The target is an EthD family reductase from Gordonia.

Target sequence, which may be one domain of the protein: MEPWAWITYENQEYSMYRVNVLYGPPDDREQFISYYENTHLPLAKAIPGSRNHAFAFNVSSLGEESPFFAVFSADFESFDKFEEGMASAEGKMAAADIANFASGGATIIHYQVMSVGLE

Starting binder sequence: SSSDEAEAAELAMGLEGVEDLPTYIEYIRDSLRELEEEIEEVEDEEERERLESAREIGRRMLEQAERQLAEEEAEQ

Backbone model:
Amino acid sequence: MEPWAWITYENQEYSMYRVNVLYGPPDDREQFISYYENTHLPLAKAIPGSRNHAFAFNVSSLGEESPFFAVFSADFESFDKFEEGMASAEGKMAAADIANFASGGATIIHYQVMSVGLE
Amino acid sequence: SSSDEAEAAELAMGLEGVEDLPTYIEYIRDSLRELEEEIEEVEDEEERERLESAREIGRRMLEQAERQLAEEEAEQ
């Protein structure tokens, strides 16, 4: 008997490389939101190879106060594409722009996404 | 790999190195110089518009940083 029982293609699992930026509480939340939506986000979306851009403000934690105010998420096809995006002029500019609004700091994490099938 | 960690560290250091205005200004100037070269070489109209938008943001960042540096030097 061949051991080829594998996860079916109908799950449409996606292998993406994901980056998140986690922002701590800023000194001025209204200024953060305004600058982020009008200036930073257009620049972050221009990073070559990036897709599935999403963000949220007023991040919550279960049972305690969240150490983060905001989160950004984007996907790349692979780690190599993430590296190319970050090394681009747009990527460098986006990283440098964080200092203009993120007074509460920013933590950048990136990782290979592993999907769970939903059948 | 060491290349993966080196690139991530460079990005993180850029964020943590913001306290040094002269270094931050040079980082933006270098990035703008690279962007200008890309704009001169690009033929795709949508890509050019995207690059030109990024250039405008970068120029604004540079002007703001230079203004801040001048203010700090005047206070000394």

All structures and binding outcomes described here are computational predictions, and none has been measured experimentally.

## Mutant 1: positions 7 and 54

The first mutant changes binder residues E to S at position 7 and A to E at position 54. E7, in helix 1, has no consistent contact with the target, while A54, in helix 3, grazes target L43 and M93. The modelled interface deteriorates, and no reliable pose emerges. A charged glutamate may fit poorly beside those hydrophobic residues, although the paired swaps cannot be separated. The starting binder remains the parent sequence.

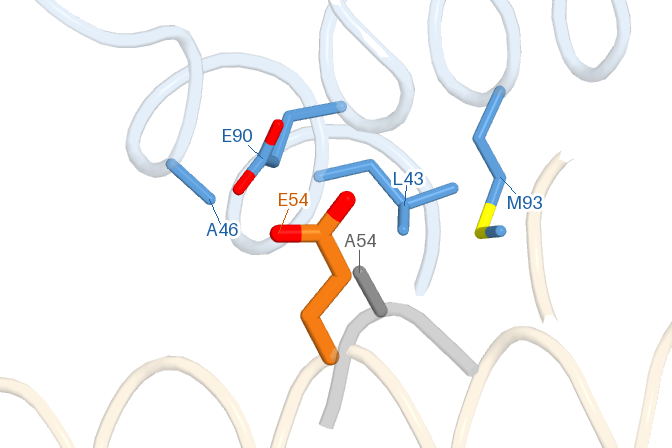
A to E at binder position 54 near target L43, A46, E90 and M93, with the old side chain gray, the new one orange and target residues blue. Dashes in these pictures mark polar contacts in a single prediction; the text follows the consensus of the predictions, so the two can differ.

## Mutant 2: positions 11 and 58

Here the binder changes L to I at position 11 and G to F at position 58. L11 lightly touches target I108, and G58 lightly touches target M93. The pair is computed to be unfavorable and is dropped. Again the binder cannot be placed with confidence. A phenyl ring may need more room than the glycine site offers, but the altered branching at position 11 could also contribute.

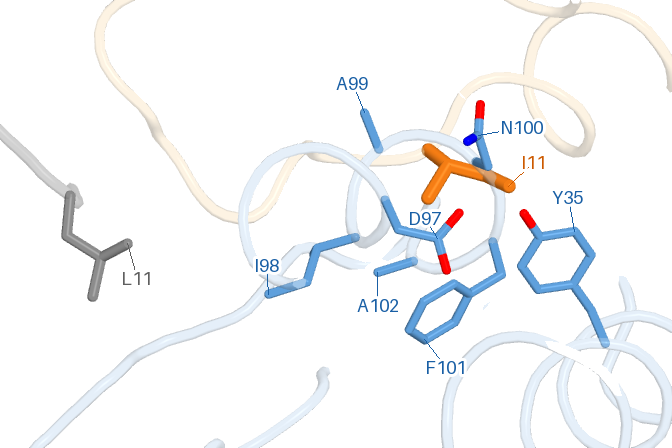
L to I at binder position 11, overlaid on the earlier pose, with target Y35 and D97 through A102.

## Mutant 3: positions 7 and 15

Both swaps lie in binder helix 1: E to R at position 7 and L to A at position 15. Neither original residue holds a lasting target contact. Predicted affinity is essentially unchanged, so the parent sequence stays. The pose shifts, but neither new residue engages the target, which probably explains the indifference.

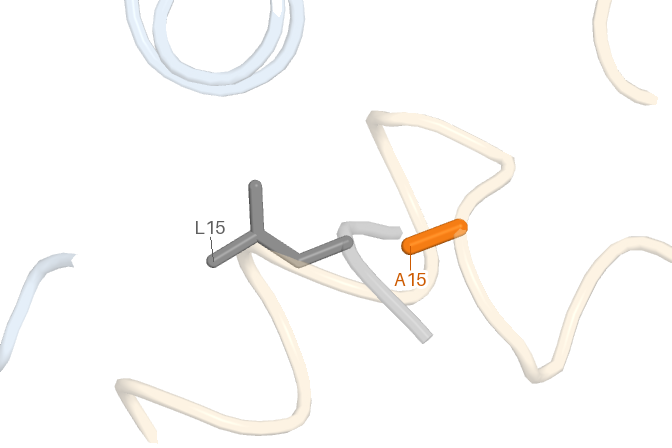
L to A at binder position 15, with the old binder overlaid on the new pose and no target residue near enough to draw.

## Mutant 4: positions 38, 53 and 57

This mutant combines E to K at position 38, S to L at position 53 and I to V at position 57. Binder E38, in helix 2, lies near the like charge of target E90. In binder helix 3, S53 makes no regular contact and I57 rests against target T39 and L43.

The modelled interface improves, and this mutant becomes the parent sequence. Binder K38 forms a salt bridge with target E90, L53 packs against target T39, P42 and L43, and V57 meets target L43 and D97. As the pose shifts, binder E34 reaches target A89 and binder S31 leaves target M93. Turning repulsion into attraction and covering a largely nonpolar patch are both plausible benefits, though no single swap can be credited.

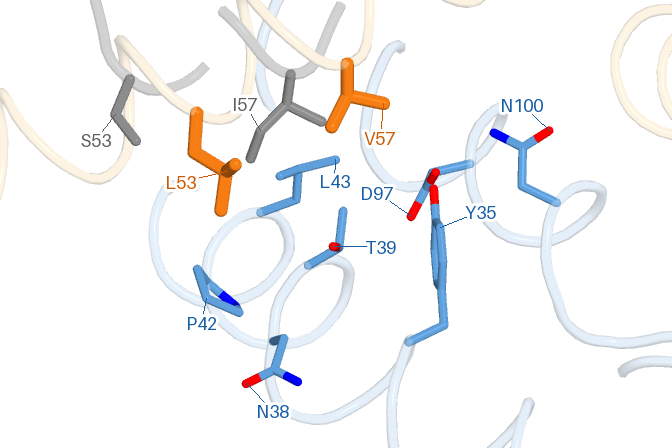
I to V at binder position 57 and S to L at position 53, with target residues including T39, P42, L43 and D97.

## Mutant 5: positions 11 and 50

The next swaps are L to Y at position 11 and R to Q at position 50. In the current pose, binder L11 brushes target A99, and binder R50 lies along target P42, K45 and A46. Predicted affinity decreases, and neither swap is kept. Binder Y11 packs against target I98 and A99, but Q50 retains only target P42. The shorter side chain at position 50 may give up more than the tyrosine adds.

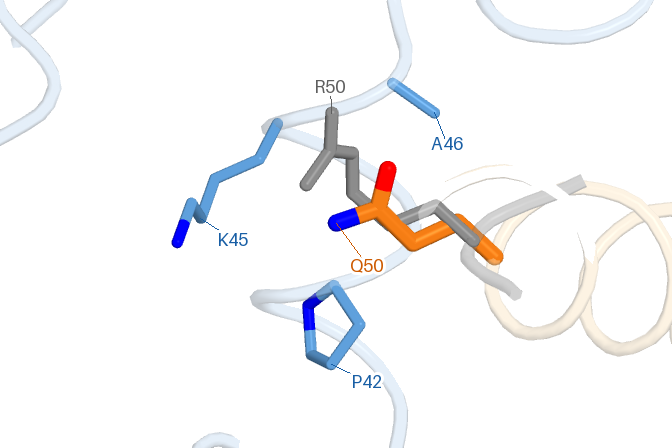
R to Q at binder position 50, beside target P42, K45 and A46.

## Mutant 6: positions 34 and 50

The binder now changes E to D at position 34 and R to W at position 50. E34 contacts target A89 and sits near the negative charge of target E90, while R50 covers target P42, K45 and A46. This combination is computed to be unfavorable, leaving the parent sequence in place. Binder D34 scarcely reaches target A89, whereas W50 keeps the arginine's partners. The loss may reflect aspartate's shorter reach, or some property of arginine that a rigid, uncharged ring cannot supply.

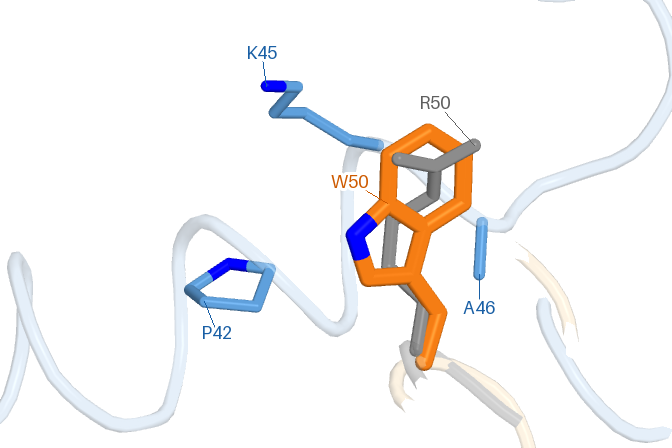
R to W at binder position 50, beside target P42, K45 and A46.

## Mutant 7: position 54

A single swap, A to Y at position 54, replaces the binder methyl group that grazes target L43 and M93. The modelled interface deteriorates sharply, and the alanine stays. No dependable pose is found. The likely reason is crowding: a light contact need not mean spare room, and a tyrosine here may hold the binder's helix away from the target.

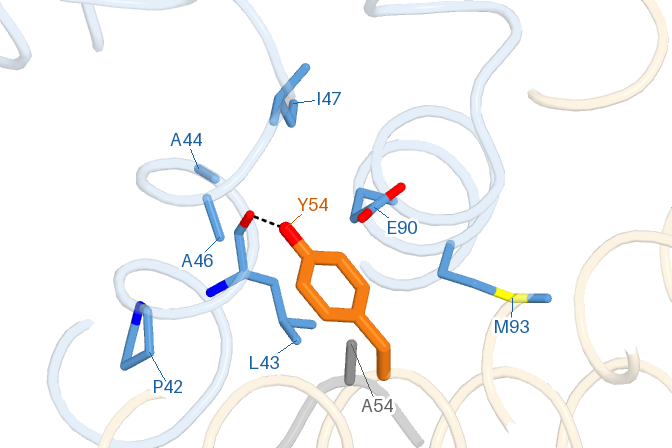
A to Y at binder position 54, among target residues including L43, A46, E90 and M93.

## Mutant 8: positions 34, 50 and 54

This mutant carries E to K at position 34, R to Q at position 50 and A to S at position 54. Binder E34 touches target A89 near E90, R50 spans target P42, K45 and A46, and A54 just reaches target L43 and M93. Predicted affinity decreases steeply, and the set is discarded. Without a trustworthy pose, the cause is uncertain. Still, every replacement of binder A54 so far accompanies loss of the pose, suggesting that the site may be sensitive to polarity as well as size.

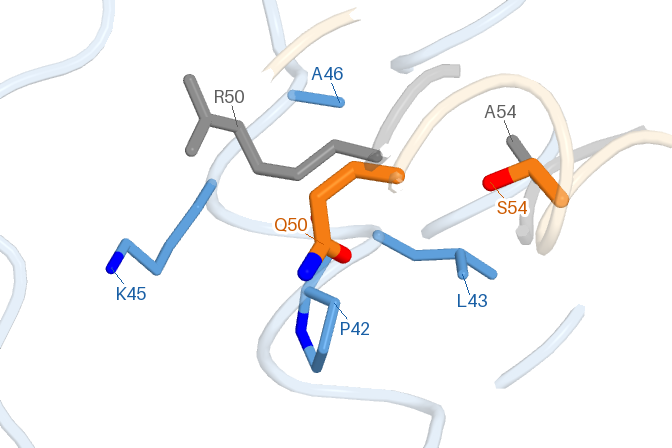
R to Q at binder position 50 and A to S at position 54, overlaid on the earlier pose, with target P42, L43, K45 and A46.

## Mutant 9: positions 12, 24 and 51

Each binder helix receives a swap: A to S at position 12, Y to M at position 24 and L to V at position 51. A12 skims target A96 and A99, Y24 skims target A96, and L51 packs against target E90. The modelled interface deteriorates, so the parent sequence is retained. Binder S12 and M24 have no persistent contacts, and V51 hardly reaches target E90. The pose shifts and binder L15 meets target A95, apparently too little to offset the thinner packing elsewhere.

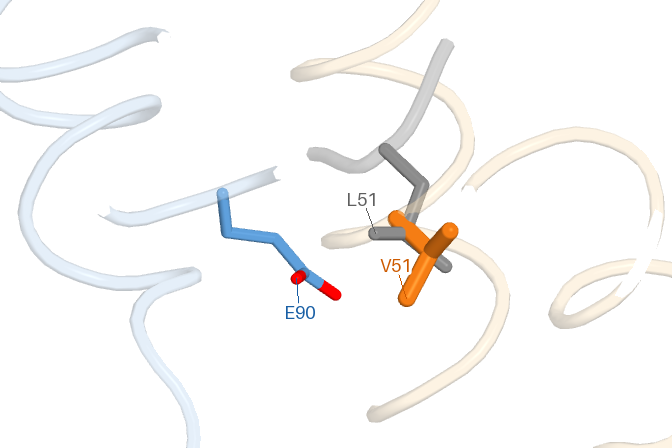
L to V at binder position 51, beside target E90.

## Mutant 10: position 31

The only swap is S to V at position 31, in binder helix 2, where the serine rests on target A89. Predicted affinity increases markedly, and the mutant takes over as the parent sequence. Binder V31 keeps target A89 and adds K92 and M93. Elsewhere, binder M61 gains target N100, while binder E47 approaches the like charge of target E90. Valine probably suits this site because its methyl groups can nestle against alanine, methionine and the hydrocarbon stem of lysine, a surface poorly matched to a hydroxyl.

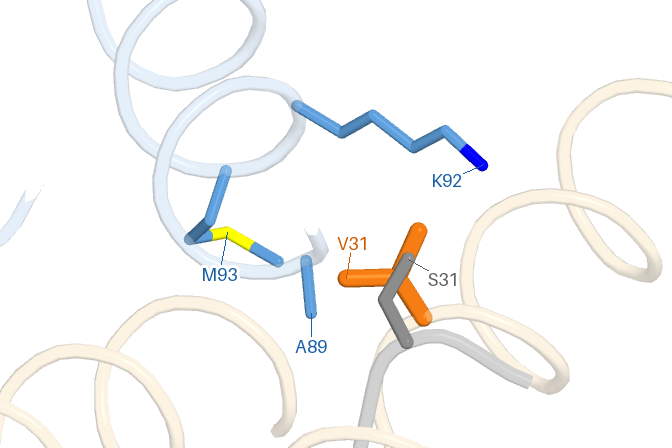
S to V at binder position 31, with target A89, K92 and M93.

## Mutant 11: positions 34 and 61

The swaps are E to M at position 34 and M to V at position 61. Binder E34 contacts target A89, and M61 stretches across target M93, A96 and N100. Together they are computed to be unfavorable and are not carried forward. Binder M34 still meets target A89, but V61 only grazes target A96 and N100. Binder L32 gains target M93, and A54 loses target L43. Valine is probably too short to stand in for methionine, though its effect is not isolated.

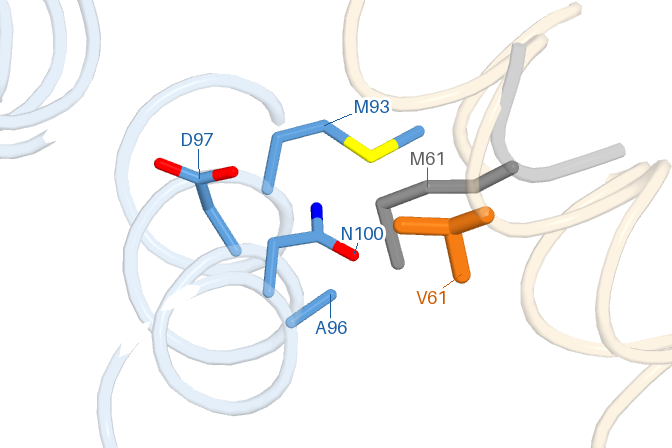
M to V at binder position 61, with target M93, A96, D97 and N100.

## Mutant 12: positions 16 and 34

This mutant introduces E to L at position 16 and E to Q at position 34. Binder E16 lies against target A95, and E34 against target A89. The modelled interface improves substantially, giving a new parent sequence. Binder L16 packs on target K92 and A96, while Q34 preserves the contact with target A89. Binder V57 gains target M93, and binder E47 no longer sits near target E90.

Leucine plausibly matches this alanine-rich helix better than a carboxylate does, and glutamine keeps glutamate's reach while removing negative charge near target E90. Either swap, or both, could account for the gain.

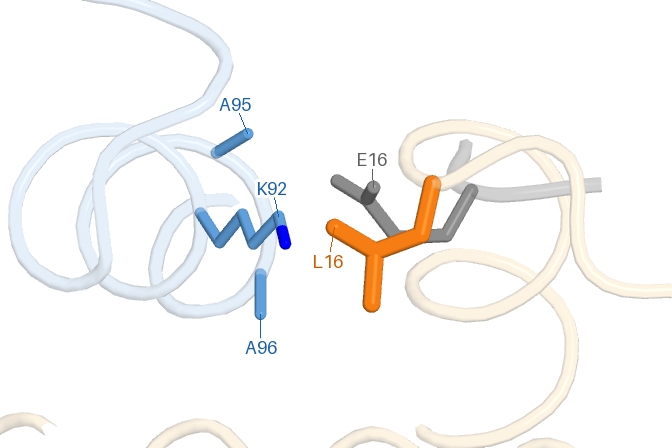
E to L at binder position 16, with target K92, A95 and A96.

## Mutant 13: positions 15 and 61

Next come L to I at position 15 and M to L at position 61. Binder L15 contacts target I98, and M61 contacts target A96 and N100. Predicted affinity decreases, and the parent sequence stands. Binder I15 touches target A95 as well as I98, but L61 no longer reaches target N100. Binder L16 trades target K92 for A95, R50 loses target P42, and A54 loses target L43. These changes suggest that helix 3 sits less snugly.

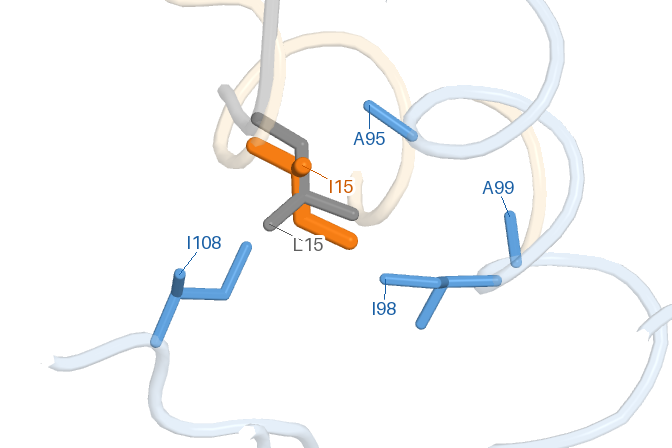
L to I at binder position 15, with target A95, I98, A99 and I108.

## Mutant 14: position 15

The swap L to I at position 15 now appears alone, replacing the binder leucine that rests on target I98. It is computed to be roughly neutral and is not adopted. Binder I15 again contacts target A95 and I98, while L16 loses target K92, so gain and loss may cancel. By inference, the previous mutant's decline stems mainly from leucine at position 61, which lacks methionine's reach and flexibility.

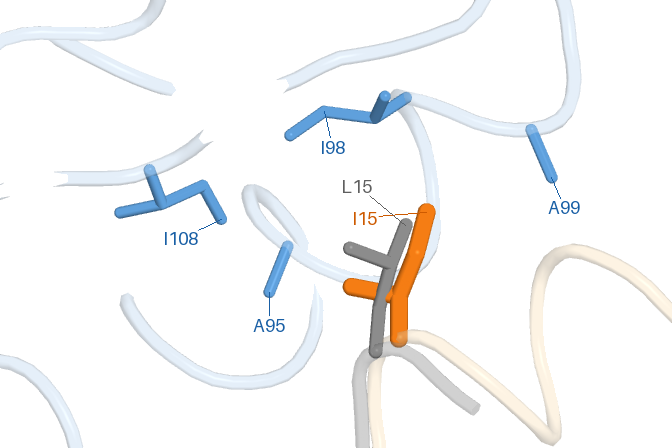
L to I as the sole swap at binder position 15, with target A95, I98, A99 and I108.

## Mutant 15: positions 35 and 51

The binder changes L to T at position 35 and L to M at position 51. These leucines pack against target A89 and E90, respectively. The modelled interface deteriorates, and both leucines are kept. Binder M51 maintains contact with target E90, but T35 only brushes target A89. Binder L16 moves from target K92 to A95, R50 loses target A46, and A54 loses target L43. The smaller, more polar threonine may weaken the packing, although methionine could share responsibility.

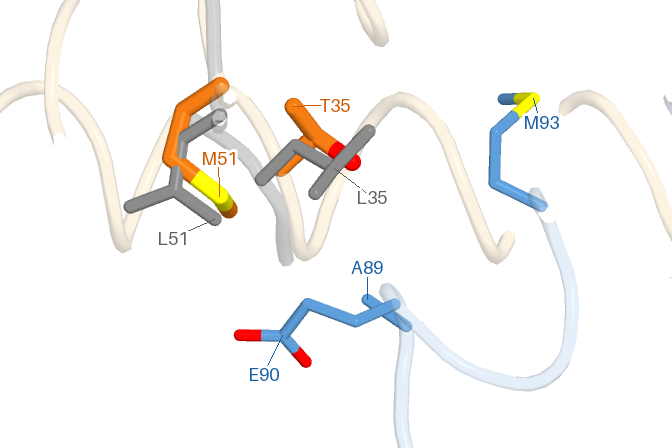
L to T at binder position 35 and L to M at position 51, with target A89, E90 and M93.

## Mutant 16: position 28

This mutant changes I to L at position 28, a site in binder helix 2 without sustained target contact. Predicted affinity scarcely moves, and the parent sequence is unchanged. Binder L28 also stays clear of the target, while L16 exchanges target K92 for A95. Little effect is expected from a conservative swap outside the interface.

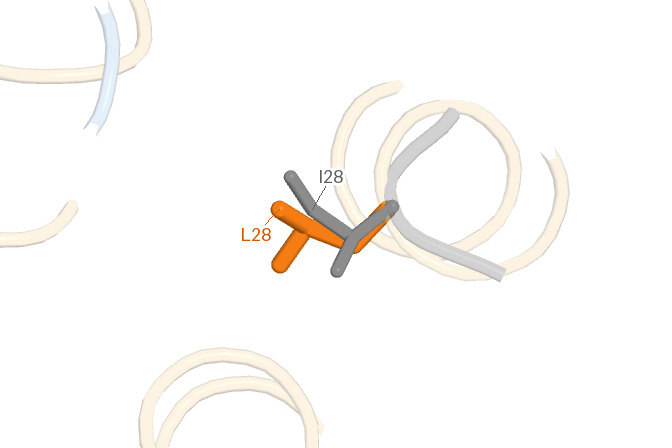
I to L at binder position 28, with no target residue near enough to draw.

## The resulting binder and its target

The best design overall is mutant 12, which also carries the swaps of mutants 4 and 10. Its interface is modelled with confidence, and its predicted affinity is far above that of the starting binder.

Final binder sequence: SSSDEAEAAELAMGLLGVEDLPTYIEYIRDVLRQLEEKIEEVEDEEERERLELAREVGRRMLEQAERQLAEEEAEQ

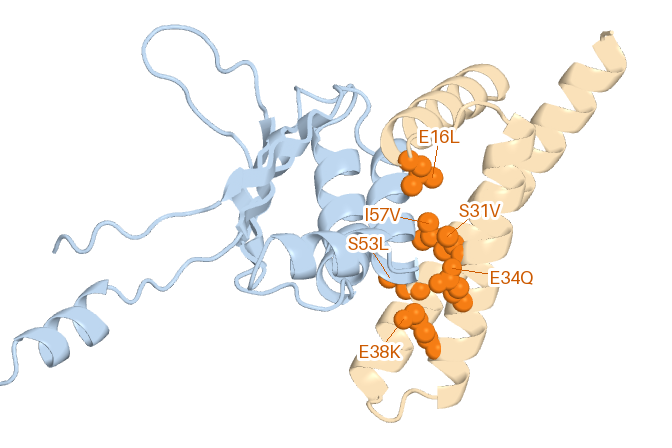
The whole final complex, with the target pale blue, the binder pale orange and side chains that differ from the start shown as orange spheres.

The predictions favor nonpolar packing across the target's helical surface from A89 to N100 and its neighboring patch from T39 to A46. The clearest single gain is a compact hydrophobic residue, valine, at binder position 31, against target A89, K92 and M93. Also favored, though as parts of combined swaps, are binder L16 against target K92 and A96, L53 against target T39, P42 and L43, and V57 against target L43, M93 and D97. Around target E90, the preferred arrangement is a positive residue at binder position 38 and a neutral one of glutamine's length at position 34.

Among the binder's original residues, the predictions favor keeping the long side chains of R50, over target P42, K45 and A46, and M61, reaching target A96 and N100. They also support keeping L35 and L51, with weaker evidence because neither is changed alone. Binder position 15, beside target I98, accepts leucine or isoleucine. The changes to avoid are shorter side chains at positions 35, 50, 51 and 61, negative charge facing target E90 and, above all, bulk at binder position 54, where alanine is the only residue tried that supports a confident pose.